Designing a minibinder against an Arenibacter DUF5004 protein

The target is a DUF5004 domain-containing protein from Arenibacter.

Target sequence: MKLKNALMSLGTVALAIGLNSCNLSDDVEFECPADYTGVLLENEDVMLGRWELTAIVADKEVDISKDGEDNPKKDIYVQYEDCKKDVDFVFTQDRGYTNSEGQNVENCTDKAKYKGTWKLKETVLSLVSNCYVQNLPLEFNGSKTAFSYKGNYTIKDVHGINIQTEITFTYTKEANDLQPE

Starting binder sequence: QVEIIDYDEDDEKFPLYPQPPNPFPGIPPADGYVDIVAIKAKRKGKKVLVIIIRYREDDKWKLRAIIIPLN

Folding the sequences together gives this model.
């Protein structure tokens, strides 16, 4: 009759129970915003599918590339490495969304993925993720194959200088997600 | 009885607080950038308001949580 029975279950159960009692100093239960639910409105169908980041434009010239040249530009997108350009949104009919960074390009080290729920009221895209609500006023192109939104940012250039600029992000709908007639 | 808790991005409890997405894909903002959010919560069964201030300082994300009793 074996040493195995004495090792097995009772000590392990007691240890697991003890470990579950941590984190007393913060002990905070956040009341996060509710997920968006319900059937999509007709005006929301335009969002369905995958949208890729295709432009980042500042209203001031900024040099953020680490190429050793002093070459400030308003075009920020071209200054990114392929890994940092790898940004998309995917919107689905269940009101789910993902926002992914660096997930498709191989060997990316700065990966991110946000998940949550979305709604579109007029042209304001609302996202709920990680207990936070984003409200993004969108501007669509005429064919509704691209959308943009703006924000004011302070970014540090390659010389360590802080530059306050408005930045416009443009996302373009993936061709495979265009609706057939 | 307002309580103030400070963390930086290296602290294990830093990611446990709700935070907005970074404002600029792939590039952290300059020092002095600030995000503020206020979230209702419960702490030890009591209602609180938690003000979360996330800011950039010394090329790091830092967080201050201000916990305000609601009763």
């Amino acid at each position: 009759m074996k040493l195995k029975n004495a090792l097995m279950s009772l000590g392990t159960v007691a240890l697991a129970i003890g470990l579950n009692s941590c984190n007393l100093s913060d002990d905070v239960e956040f009341e996060c915003p509710a997920d968006y639910t319900g059937v999509l409105l007709e005006n929301e169908d335009v969002m369905l599918g995958r949208w890729e980041l295709t432009a980042i434009v500042a209203d001031k010239e900024v040099d953020i590339s680490k190429d050793g040249e002093d070459n400030p530009k308003k075009d920020i997108y071209v200054q990114y490495e392929d890994c940092k350009k790898d940004v998309d949104f995917v919107f689905t009919q269940d009101r789910g969304y993902t926002n992914s960074e660096g997930q498709n390009v191989e060997n990316c080290t700065d990966k991110a993925k946000y998940k949550g729920t979305w709604k579109l009221k007029e042209t304001v895209l609302s996202l709920v993720s990680n207990c936070y609500v984003q409200n993004l006023p969108l501007e669509f192109n005429g064919s509704k194959t691209a959308f943009s939104y703006k924000g004011n940012y302070t970014i540090k250039d390659v010389h360590g200088i802080n530059i306050q600029t408005e930045i416009t992000f443009t996302y373009t709908k993936e061709a495979n997600d265009l609706q057939p007639e | 009885q307002v309580e103030i808790i400070d963390y930086d991005e290296d602290d294990e409890k830093f990611p446990l607080y709700p935070q907005p997405p970074n404002p600029f894909p792939g590039i952290p903002p300059a020092d002095g950038y600030v995000d503020i959010v206020a979230i209702k919560a419960k702490r030890k069964g009591k209602k609180v308001l938690v003000i979360i201030i996330r800011y950039r300082e010394d090329d790091k994300w830092k967080l201050r949580a201000i916990i305000i009793p609601l009763n």

Every structure and every effect on binding described here is computed, and none has been measured.

We begin with Lys13→Arg/Asp59→Ser, which comes out about level with the starting design in the prediction. In the binder's helix, Lys13 forms a salt bridge with the target's Asp26, and arginine, also positive, preserves it. Binder loop residue Asp59 only grazes the target's Lys156, and serine has no lasting contact. The starting design remains the current lead.

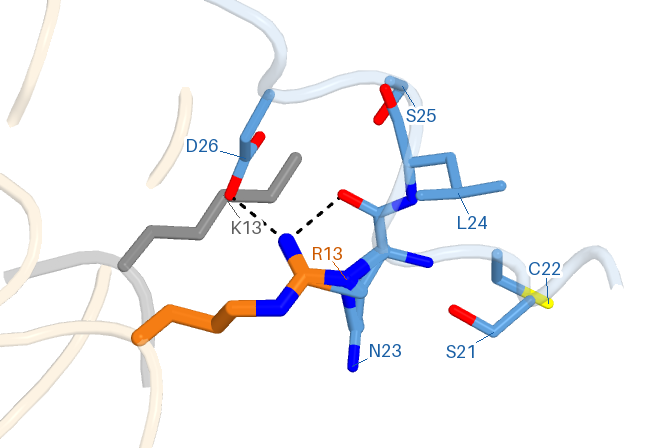
Lys13→Arg near target Leu24, Ser25 and Asp26, with the old side chain gray, the new one orange and target residues blue. The close-ups each come from a single predicted structure, whose polar contacts are dashed; the text follows the consensus of the predictions, so the two can differ.

Next comes Tyr7→Leu, in the binder's first strand, and the score is essentially unchanged. Leucine has no hydroxyl, so the tyrosine's hydrogen bond to target Asp26 disappears. The pose shifts, and binder Pro21 leaves target Tyr132. That hydrogen bond appears dispensable, but the substitution is not kept.

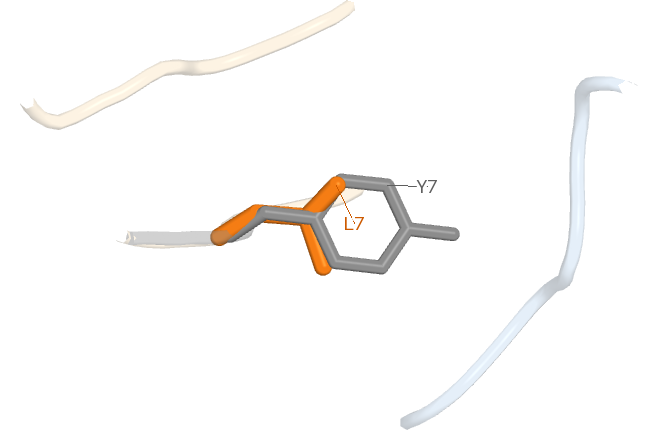
Tyr7→Leu, with the old binder laid onto the new pose and no target residue close enough to draw.

The variant Pro20→Leu/Ala41→Lys is far inferior by the score. In the current lead, Pro20 of the long loop rests against target Tyr132, and Ala41 of the second strand against target Phe30. The variant cannot be placed reliably, so we have no new contacts to read. A long, charged lysine may fit poorly beside that aromatic ring, though either substitution could be responsible.

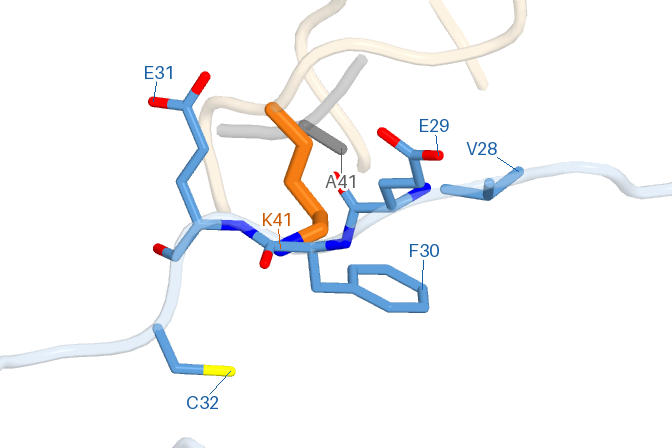
Ala41→Lys, with the variant laid onto the earlier pose beside target Val28 through Cys32.

With Pro20→Asp/Ala30→Leu, both in the long loop, the design comes out behind in the prediction. The binder sits differently: position 20 trades target Tyr132 for a hydrogen bond to target Ser25. Binder Ala30 lies against target Thr154 and bonds to it backbone to backbone, whereas leucine meets target Tyr80 instead. Losing the loop's original seating probably matters, but we cannot divide the blame.

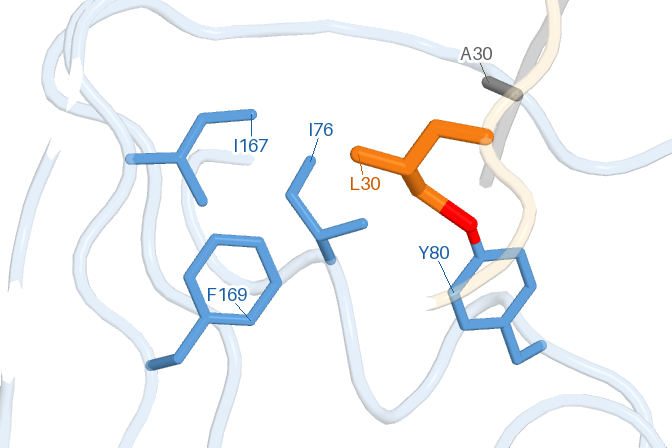
Ala30→Leu near target Tyr80, Ile167 and Phe169, with the old binder laid onto the new pose.

Now take Ala41→Pro alone, which falls far behind the current lead in the prediction. No trustworthy pose emerges. The alanine touches target Phe30 and lies between binder Lys40 and Lys42, whose backbones pair with target Glu31 and Glu29. Proline lacks an amide hydrogen and constrains the backbone, so it plausibly distorts this strand pairing. Alanine stays.

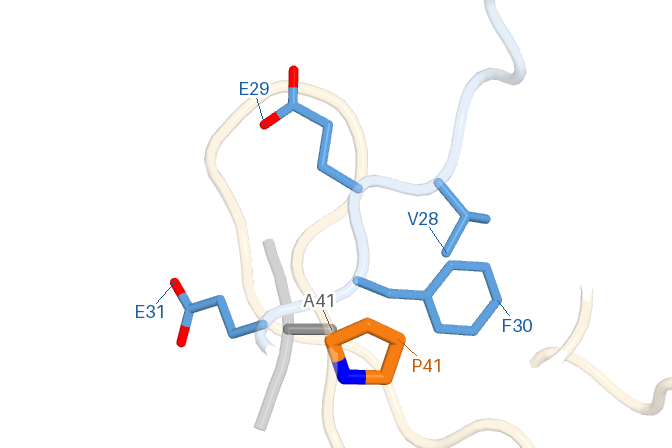
Ala41→Pro beside target Val28, Glu29, Phe30 and Glu31.

Back in the long loop, Gln19→Gly is superior by the score. The glutamine already uses its backbone to hydrogen-bond with target Asn130; glycine retains that and adds a bond between the two backbones. Its flexibility may let the loop turn more closely against the target. As the pose shifts, binder Tyr7 and Tyr17 lose their hydrogen bonds to target Asp26, and binder Pro21 leaves target Tyr132, apparently affordable losses. This variant becomes the current lead.

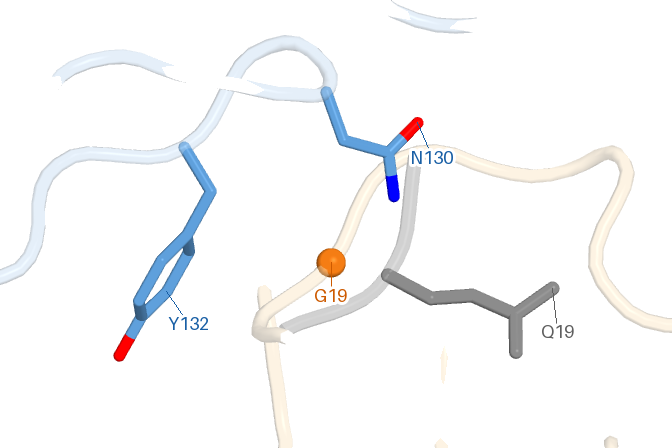
Gln19→Gly with target Asn130 and Tyr132.

On that background, Asp11→Tyr proves inferior by the score. This binder loop aspartate only brushes target Lys2, and tyrosine finds no steady partner. The pose moves and binder Tyr17 comes off target Phe30, but the contacts at position 11 itself do not explain the setback.

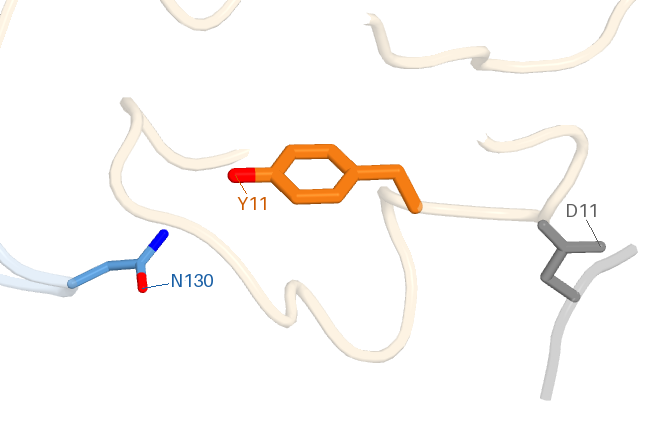
Asp11→Tyr and target Asn130, with the old binder laid onto the new pose.

The substitution Ile27→Val also comes out behind in the prediction. From the binder's long loop, isoleucine reaches target Ile64 and Tyr80; valine, a carbon smaller, reaches only Tyr80. In the shifted pose, binder Phe24 gains target Tyr80 while binder Tyr17 loses target Phe30. This hydrophobic patch seems to reward the longer side chain.

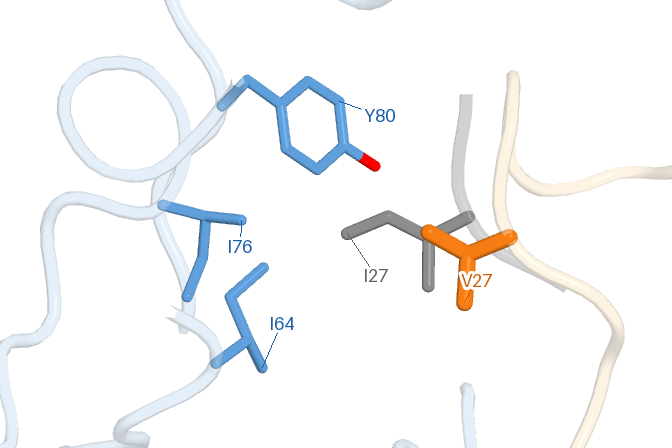
Ile27→Val among target Ile64, Ile76 and Tyr80.

For Leu16→Phe/Phe24→Arg, the prediction is roughly a tie with the current lead. Binder helix position 16 leaves target Met1 for Phe30 and Asn130, with a backbone hydrogen bond to target Ser25. Loop position 24 gives up a hydrophobic cluster of target Ile56, Ile155, Ile167 and Phe169; the arginine lies along target Tyr153 and bonds to the backbone of Thr154. Gains and losses may cancel as the pose adjusts, and neither substitution is carried forward.

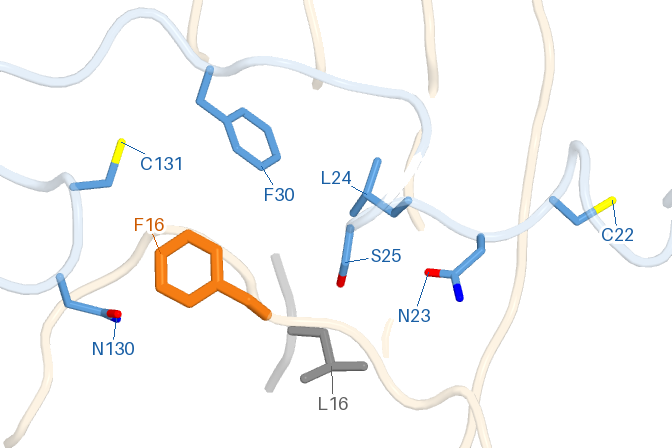
Leu16→Phe near target Ser25, Phe30 and Asn130.

In the binder's second strand, Ile39→Leu/Arg43→Asn leaves the score about where it is. Leucine holds on to target Phe30 and Cys131 but lets go of Glu31 and Cys32. Asparagine stays against target Val28 while giving up arginine's salt bridge to target Asp27. That suggests the retained nonpolar contacts matter more than this charge pair. The current lead is unchanged.

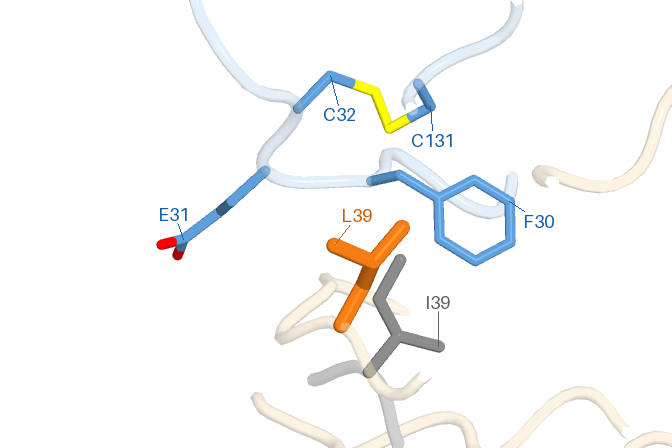
Ile39→Leu with target Phe30, Glu31, Cys32 and Cys131.

Combining Gly19→Pro/Ile39→Val gives a variant that is far inferior by the score. Proline, which cannot donate a backbone hydrogen bond, loses glycine's bonds to target Asn130. Of isoleucine's target partners, valine keeps only Phe30. Binder Tyr17 and Pro18 also lift off that ring, and Pro18 off target Cys131. A disrupted loop is a reasonable explanation, although the smaller valine may contribute.

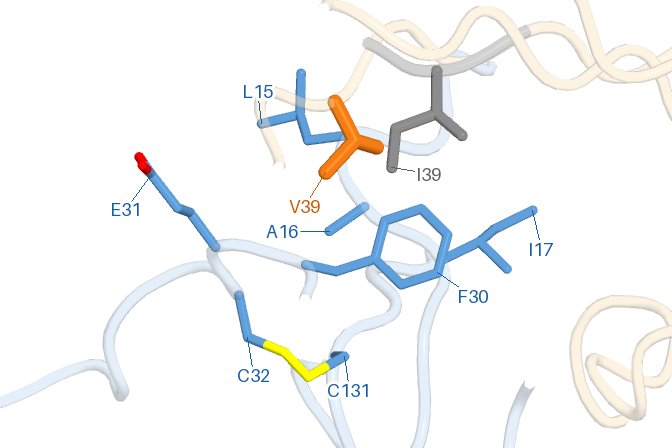
Ile39→Val near target Phe30, Glu31, Cys32 and Cys131.

Then Pro15→Ala/Asn22→Val comes out behind the current lead in the prediction. In the binder's helix, Pro15 has no stable contact, and alanine just skims target Asn130. In the loop, Asn22 lightly touches target Tyr114, whereas valine, in a shifted pose, meets target Phe89 and bonds through its backbone to target Gln134. These added contacts do not account for the decline.

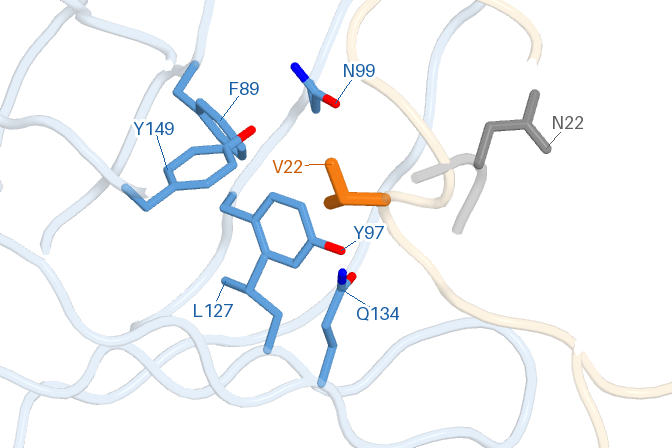
Asn22→Val near target Phe89, Tyr97 and Gln134, with the old binder laid onto the new pose.

The pair Pro18→Met/Pro20→Ser lands far behind in the prediction. Methionine keeps the proline's contact with target Phe30 but not Cys131, and serine exchanges target Tyr132 for a faint touch on Tyr114. Between them, binder Gly19 loses its hydrogen bonds to target Asn130. The rigid prolines may hold the glycine in position, though this variant does not separate their roles.

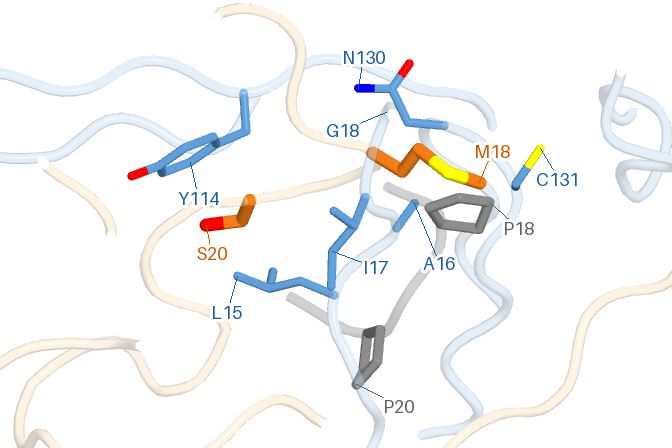
Pro18→Met/Pro20→Ser near target Tyr114, Asn130 and Cys131, with the old binder laid onto the new pose.

Farther along the loop, Gly26→Lys/Pro29→Ile comes out ahead in the prediction. Glycine scarcely reaches target Tyr80, Lys84 and Glu101. Lysine extends along target Lys84 and Val87, forms a salt bridge with Glu101, and bonds through its backbone to Tyr80. At position 29, a glancing contact with target Thr154 gives way to packing against target Tyr153.

The pose shifts too: binder Ile27 leaves target Tyr80, while binder Pro28 settles against target Ile64 and pairs its backbone with target Lys156. Charge pairing and hydrophobic packing could both help, and neither is tested alone. Both substitutions join Gly19 in the current lead.

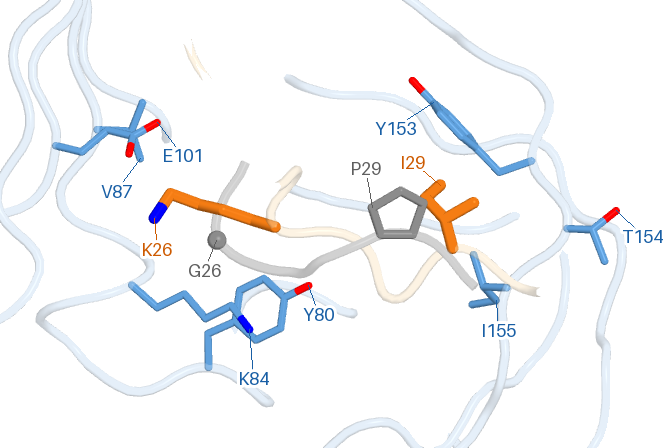
Gly26→Lys/Pro29→Ile with target Tyr80, Lys84, Glu101 and Tyr153.

In the binder's helix, Pro15→Lys is superior by the score. In the current lead this proline rests on target Leu24, whereas lysine merely grazes target Asn130. With a shift in pose, the backbone hydrogen bond to Asn130 passes from binder Leu16 to Tyr17, which stops packing against target Asn130 and Cys131. The lysine's own contacts do not explain the gain, so the effect may be indirect. The substitution is kept.

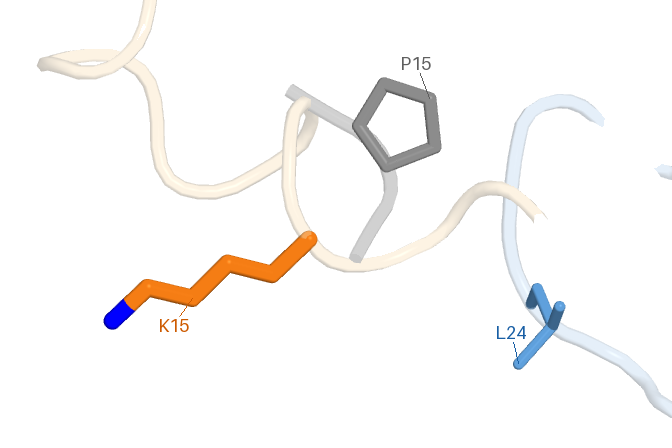
Pro15→Lys beside target Leu24.

The best design overall therefore carries Pro15→Lys/Gln19→Gly/Gly26→Lys/Pro29→Ile. It comes out far ahead of the starting design in the prediction, with a confidently modelled interface.

Final binder sequence: QVEIIDYDEDDEKFKLYPGPPNPFPKIPIADGYVDIVAIKAKRKGKKVLVIIIRYREDDKWKLRAIIIPLN

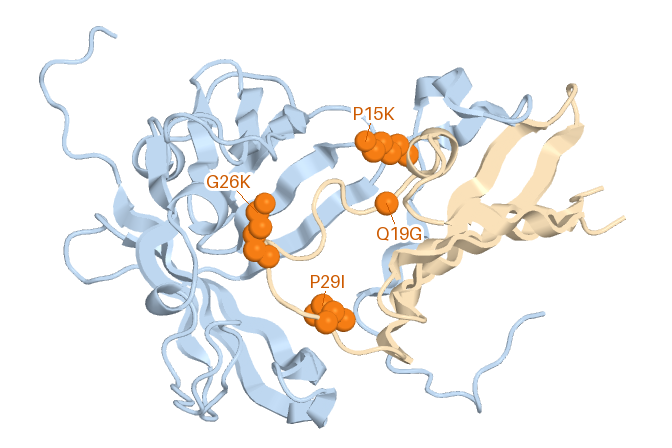
The whole final complex, with the target pale blue, the binder pale orange and side chains that differ from the start as orange spheres.

So what does this target want? The predictions favor backbone hydrogen bonds supported by nonpolar packing. In the binder's second strand, positions 40 and 42 pair with target Glu31 and Glu29, while a small Ala41 and an isoleucine, or perhaps leucine, at 39 cover target Phe30. In the long loop, they favor glycine at 19 against target Asn130, flanked by prolines that meet target Phe30, Cys131 and Tyr132.

Farther on, the favored combination has a positive Lys26 facing target Glu101, hydrophobic isoleucines at 27 and 29 around target Tyr153, and the backbones of Pro28 and Ala30 bonded to target Lys156 and Thr154. Lysine is preferred to proline at binder position 15, for unclear reasons, while the polar contacts of binder Tyr7 and Arg43 seem to matter little.

The predictions argue against proline at binder position 41, shortening Ile27 and tyrosine at 11. Variants that replace Pro18 or Pro20, or put proline at 19, also fall behind, although each carries a second substitution. Added contacts alone do not ensure better predicted binding; they appear most useful when the strand and loop keep their backbone bonds to the target.